# Reading the interface of a minibinder for a hydrogenase maturation protease

The target is a hydrogenase maturation protease from Actinomycetes.

Target sequence: MTVVIGIGNPYRCDDGIGPAVANQVRRLSLPDVEVVIADGEPVQLLDAWTGVELAIVIDAVLCAPAEPGRIHRTDLEGISTLPAATSSHGLGVPEAVLLGAALDRLPARLVVYAVEAASLDFGTALSPPVTAAVPEVVAAVLDEIAKEKSCPPAPRSTT

Starting binder sequence: PISYDEMAEIAKEIIERDMTLDEVEEFLREKGVEFEVEFNENIAMNLIRFSNDEYEVKVYFDQDNYALLSFVKDADDSGIPLVAFQNPGLQ

However plausible they look, the structures and binding effects described here are computed predictions, not measurements.

## The first strand and the contact loops

Q: In your view, is E36Y, in the binder's first strand, a gain or a loss for predicted binding?

A: Seemingly a gain. Neither Glu36 nor Tyr36 makes steady contact with the target, though elsewhere binder Asp77 gains a backbone hydrogen bond to target Lys147. Any benefit of trading an acid for an aromatic ring is probably indirect. This candidate replaces the starting design as the reference, the best design so far, on which each new substitution is made and judged.

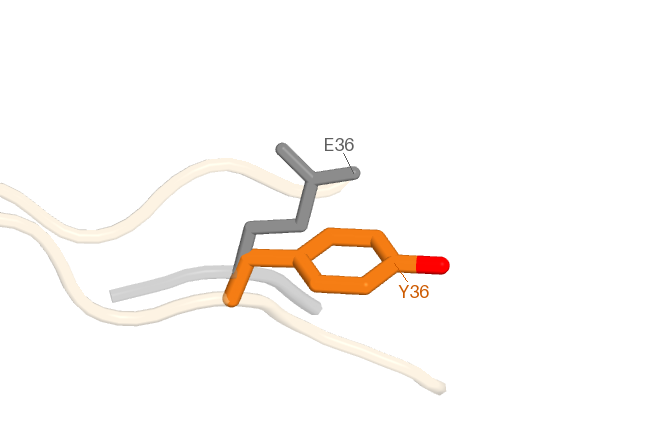
E36Y, with the old side chain gray and the new one orange; target residues, blue in close-ups, are too distant to be drawn here. In every panel, a dashed line is a polar contact in that particular model; the text counts only contacts that most of the models share.

Q: Is the candidate with the loop substitution D77W predicted to be the better binder?

A: No, it is predicted to be far worse. Binder Asp77, despite lying near the like-charged target Asp143, rests against target Lys147 and forms a salt bridge and a backbone hydrogen bond with it. Trp77 keeps no steady contact, so the large neutral ring apparently gives up a charge pair for nothing in return.

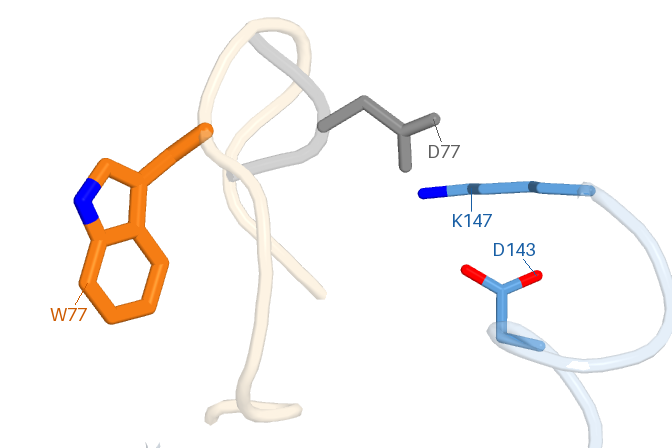
D77W beside target Asp143 and Lys147.

Q: Is modelled binding lower or higher after I43F, in the loop between the binder's first and second strands?

A: Much lower. Binder Ile43 nestles into a hydrophobic patch formed by target Leu30, Leu142, Ile145 and Ala146. With Phe43, the binder cannot be placed on the target with confidence. Phenylalanine is also hydrophobic, so the likely trouble is the size and shape of its rigid ring.

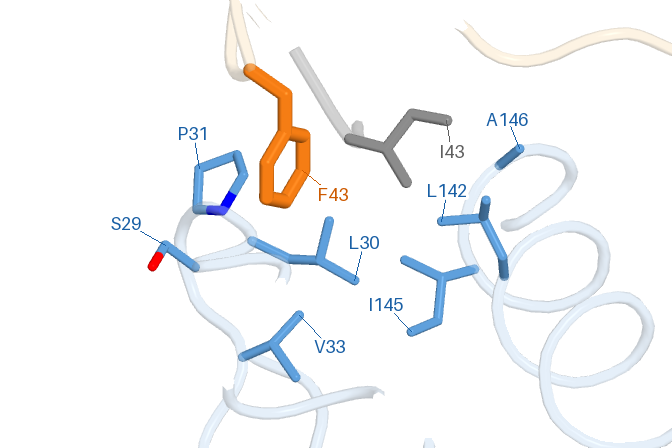
I43F laid onto the reference pose, with target residues including Leu30, Leu142, Ile145 and Ala146.

Q: In the computational model, does I43Y tighten or loosen the complex?

A: It loosens the complex greatly. Again no reliable arrangement emerges, so the contacts of binder Tyr43 are unknown. The similar results with and without a hydroxyl suggest that this patch suits a compact aliphatic side chain better than an aromatic one. The reference keeps Ile43.

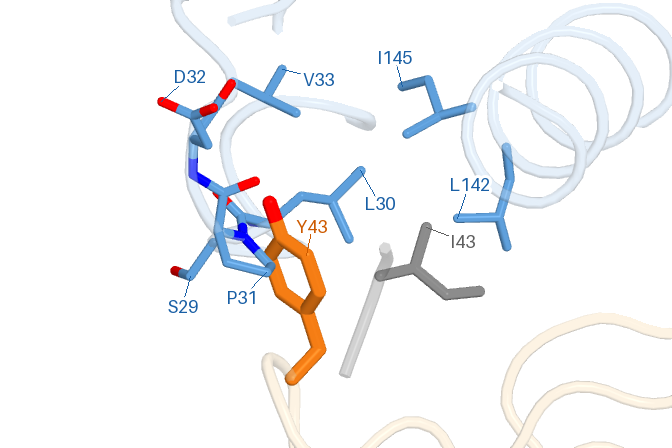
I43Y laid onto the reference pose, with target residues including Leu30, Pro31, Leu142 and Ile145.

Q: Is L90F, in the binder's C-terminal loop, expected to be harmful or helpful?

A: Harmful, apparently. Binder Leu90 lies against target Gln24 and Leu28 and makes a backbone hydrogen bond to target Arg27. Phe90 keeps the packing and reaches target Val138, but loses that bond. Binder Leu68 also leaves target Leu28, and binder Asp77 loses its backbone bond to target Lys147. The ring may unsettle more than its added reach repays.

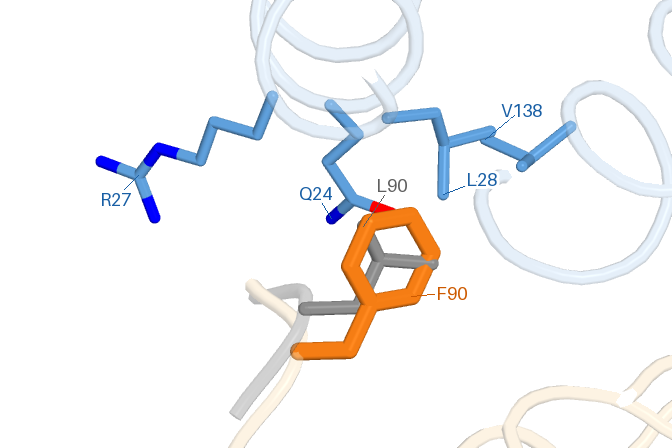
L90F among target Gln24, Arg27, Leu28 and Val138.

Q: Would you call D77G a gain or a loss for predicted binding?

A: Seemingly a large loss. Binder Gly77 retains the backbone hydrogen bond to target Lys147, but the salt bridge and packing vanish with the side chain. The backbone bond alone appears insufficient, and glycine may also make the loop too flexible.

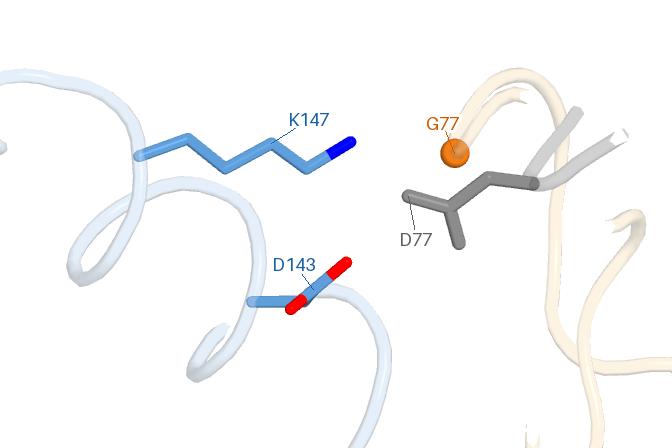
D77G near target Asp143 and Lys147.

Q: Is the D77A candidate predicted to bind better than the reference?

A: No, predicted worse. Binder Ala77 only grazes target Lys147, and binder Lys73 loses its salt bridge with target Asp143, although binder Pro81 gains contact with target Glu136. Tryptophan, glycine and alanine all remove the charge pair with target Lys147, a plausible shared cause. The contacts do not explain why alanine costs least. Asp77 stays.

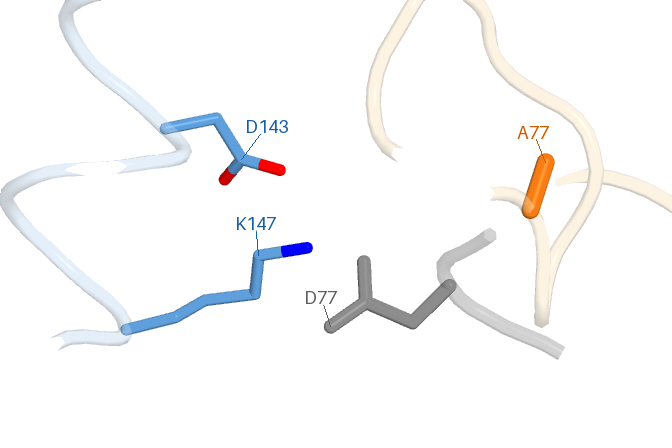
D77A with target Asp143 and Lys147.

Q: Is computed binding lower or higher after P81K, further along the same binder loop?

A: Far lower. Binder Pro81 sits on target Ala139 and Ala140, a small nonpolar stretch of helix, whereas the Lys81 candidate has no trustworthy placement. A long, charged side chain probably suits this surface poorly, and the loop may miss the rigidity of proline.

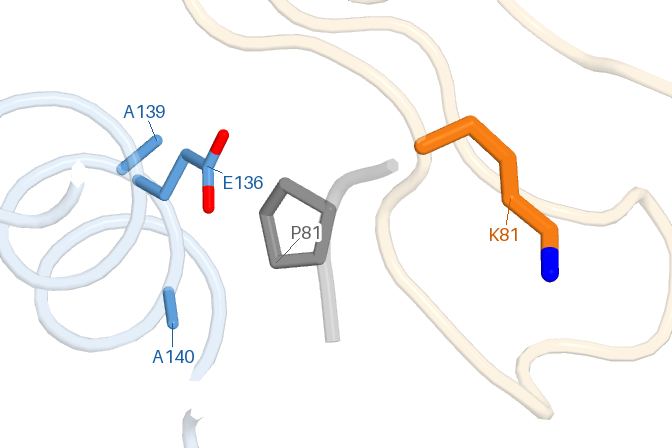
P81K laid onto the reference pose, beside target Glu136, Ala139 and Ala140.

## The fourth strand and the loop that follows

Q: Does L69I, in the binder's fourth strand, tighten or loosen the modelled complex?

A: It tightens the complex greatly. Binder Leu69 touches target Val138 and Ala139, yet Ile69 has no steady target contact. Instead, binder Leu68 gains packing against target Pro135 and Val138, and binder Asn42 against target Ile145. Meanwhile binder Ile43 leaves target Leu30 and Leu142, and binder Met45 also leaves Leu142.

Isoleucine branches next to the backbone and favors strands, so it may help the sheet settle differently against the target helix. On that reading, the benefit arrives through other residues. This candidate, carrying E36Y and L69I, becomes the reference.

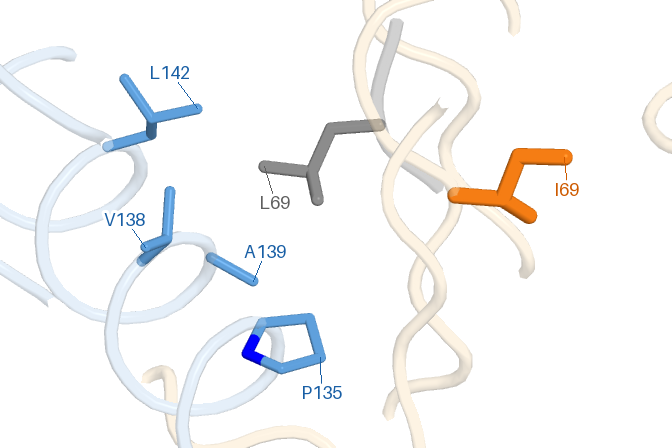
L69I with target Pro135, Val138, Ala139 and Leu142.

Q: Is the loop substitution S78N harmful or helpful in the model?

A: Harmful, apparently. Binder Ser78 only brushes target Arg73 and Tyr113, while the longer amide of Asn78 hydrogen-bonds to target Lys147. The binder shifts, losing the Leu68 and Asn42 packing that came with L69I and recovering the older Ile43 and Met45 contacts. The new hydrogen bond seems to cost a better overall fit, and Ser78 stays.

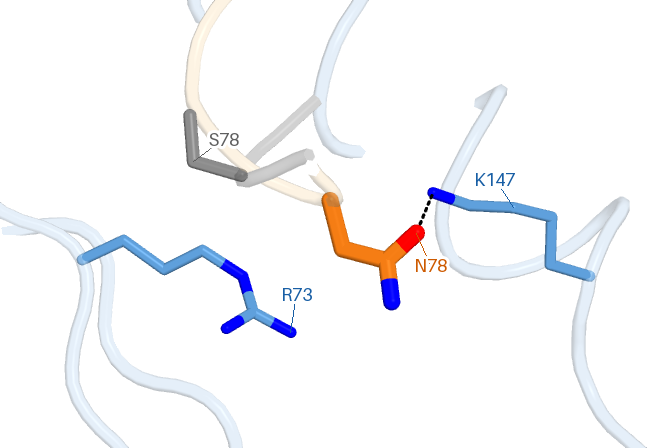
S78N with target Arg73 and Lys147.

## Across the sheet and around its rim

Q: Would you judge E38W, in the binder's first strand, a gain or a loss for predicted binding?

A: Seemingly neither; a wash. Binder Glu38 has no steady partner on the target, while Trp38 leans on target Pro152. Aromatic rings often pair well with proline, but this one lies in the target's C-terminal tail, which may be too mobile to offer much. The substitution is not kept.

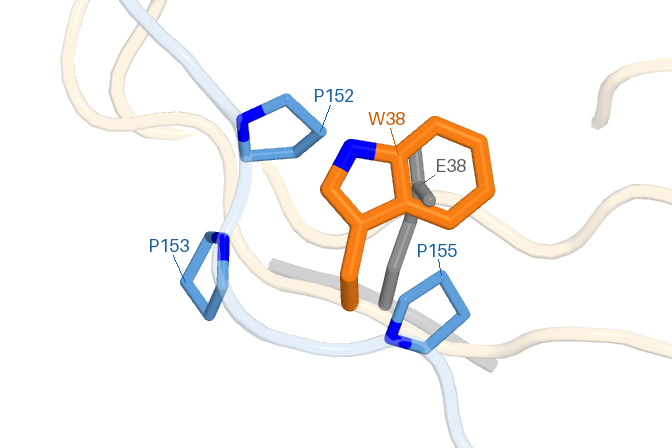
E38W near target Pro152, Pro153 and Pro155.

Q: Is the candidate with F35Y, in the loop before the first strand, predicted to be the better binder?

A: No, predicted comparable. Neither Phe35 nor Tyr35 of the binder steadily touches the target, so the added hydroxyl has no evident partner across the interface.

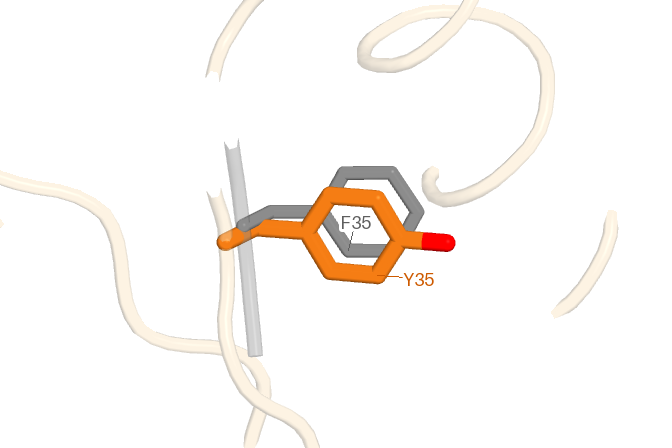
F35Y, with no target residue near enough to be drawn.

Q: Is modelled binding lower or higher after N40S, in the binder's first strand?

A: Neither; essentially the same. Binder Asn40 rests on target Ala146 and hydrogen-bonds to its backbone, whereas the shorter Ser40 scarcely reaches it. That bond appears dispensable, perhaps because water can satisfy the same groups. The reference still keeps Asn40.

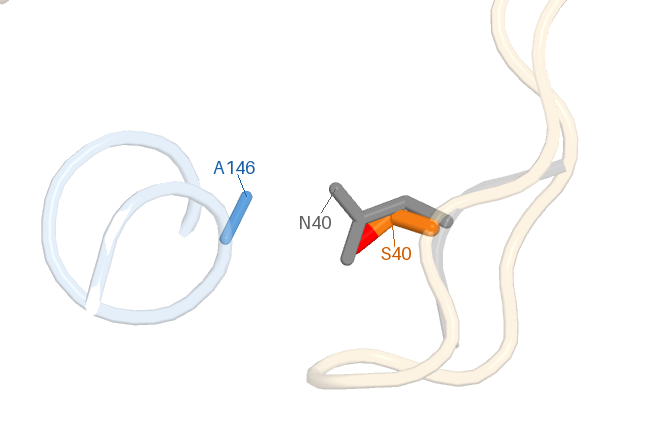
N40S beside target Ala146.

Q: In the computational model, does the loop substitution E34T tighten or loosen the complex?

A: Neither; the modelled complex holds about as well. Binder Glu34 and Thr34 both lack lasting target contact, which fits the indifference to a shorter, uncharged side chain.

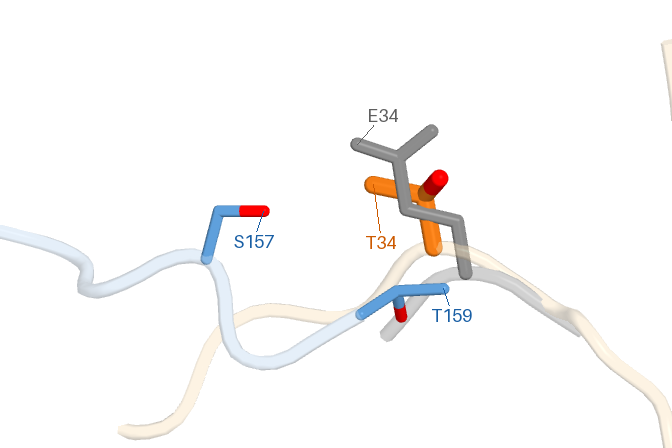
E34T with target Ser157 and Thr159.

Q: Is E41K, in the loop after the binder's first strand, predicted to be harmful or helpful?

A: Neither, apparently. Binder Glu41 skims target Pro31, and Lys41 skims both Pro31 and target Cys151. Neither forms a salt bridge with the target, which may be why reversing the charge matters so little.

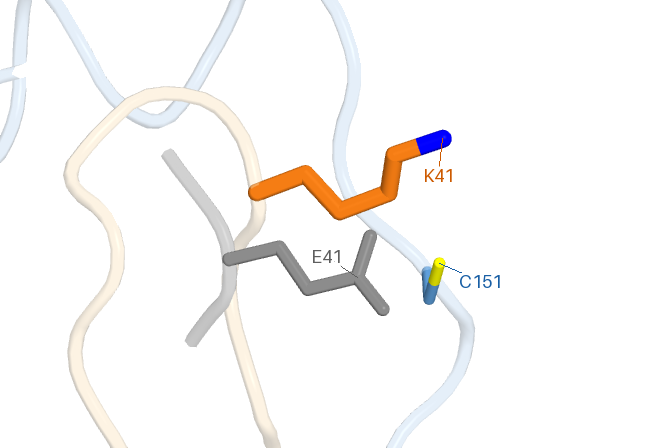
E41K near target Cys151.

Q: In your view, is Y60F, in the binder's third strand, a gain or a loss for computed binding?

A: Seemingly neither. Binder Tyr60 and Phe60 both press against target Leu142. The hydrogen bond that Tyr60 makes to target Asp143 in the starting design is already absent from the reference, so removing the hydroxyl probably sacrifices little.

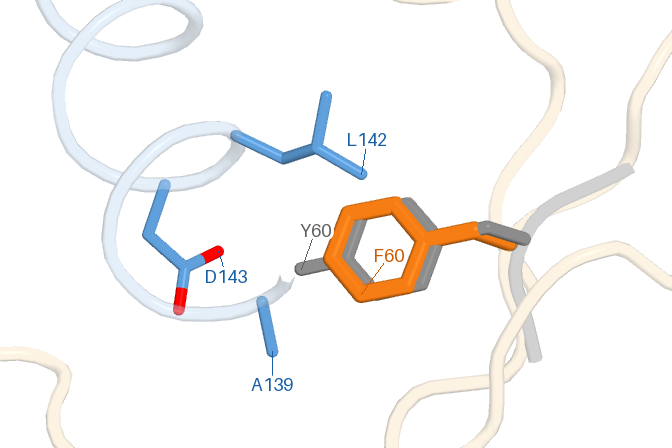
Y60F with target Ala139, Leu142 and Asp143.

Q: Is the candidate with F85Y, in the fifth strand, predicted to be the better binder?

A: No, the two are predicted to be comparable. Binder Phe85 and Tyr85 each make only glancing contact with target Pro135, and the hydroxyl adds no bond to the target. The reference is unchanged.

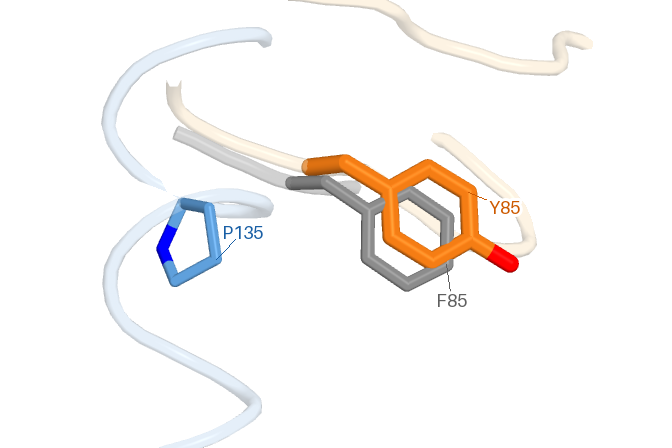
F85Y beside target Pro135.

Q: Is predicted binding lower or higher after M45I, in the binder's second strand?

A: Much lower. Binder Met45 lies against target Leu28. With Ile45, the binder adopts a different pose in which that residue meets target Leu103. Flexible, unbranched methionine may fit where a shorter, branched side chain cannot, so the preference of isoleucine for strands is no general recipe. Met45 stays.

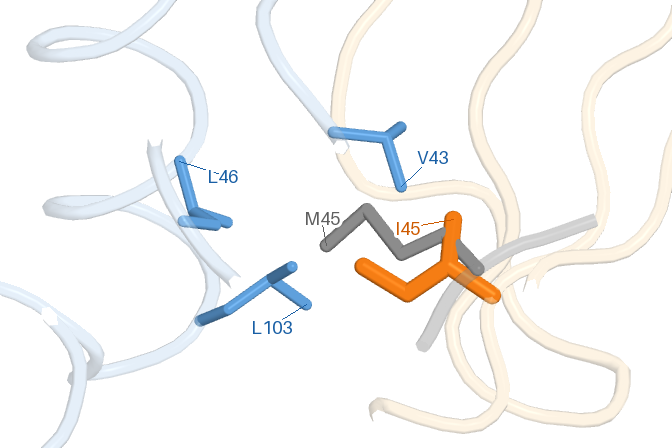
M45I, with the old binder laid onto the new pose, near target Val43, Leu46 and Leu103.

## The interface as a whole

The best design overall carries E36Y and L69I and is predicted to bind far better than the starting design.

Final binder sequence: PISYDEMAEIAKEIIERDMTLDEVEEFLREKGVEFYVEFNENIAMNLIRFSNDEYEVKVYFDQDNYALISFVKDADDSGIPLVAFQNPGLQ

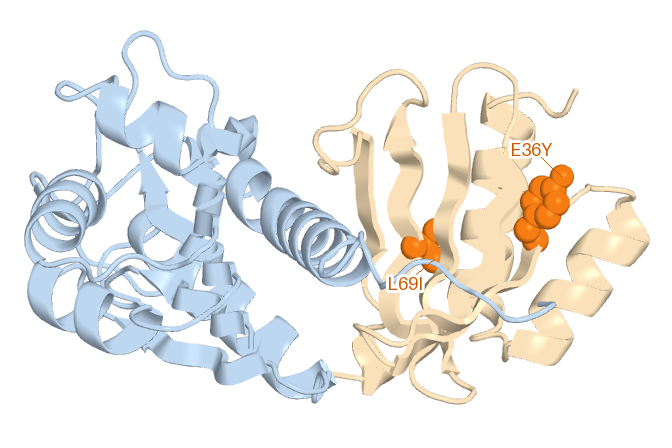
The whole final complex, with the target pale blue, the binder pale orange and the side chains changed by E36Y and L69I as orange spheres.

The predictions favor a binder that covers the target helix from Val134 to Lys147 with closely fitted nonpolar side chains. At one end, binder Leu68, Pro81 and Ala84 together cover target Pro135, Glu136, Val138 and Ala139. Further along, an aromatic ring at binder position 60 meets target Leu142, and the compact binder Ile43 meets target Ile145 and Ala146. Beside the helix, flexible binder Met45 reaches target Leu28, and binder Ile80 lies on target Ile71 and Tyr113. Binder Tyr36 and Ile69 are favored too, apparently through indirect effects.

Polar contacts frame this surface, though no substitution tests these ones: binder Asn42 bonds to the target backbone at the helix end, binder Lys58 pairs with target Asp143, and binder Gln86 bonds to target Gln24. Binder Asp77 and Leu90 outperform their replacements before L69I, but neither is among the final design's steady contacts.

The predictions argue against aromatic rings at binder positions 43 and 90, lysine at 81, isoleucine at 45, asparagine at 78 and removal of the acid at 77, while substitutions with little target contact mostly change nothing. Above all, they favor a good fit of the whole binder against the helix over an added contact that disturbs it.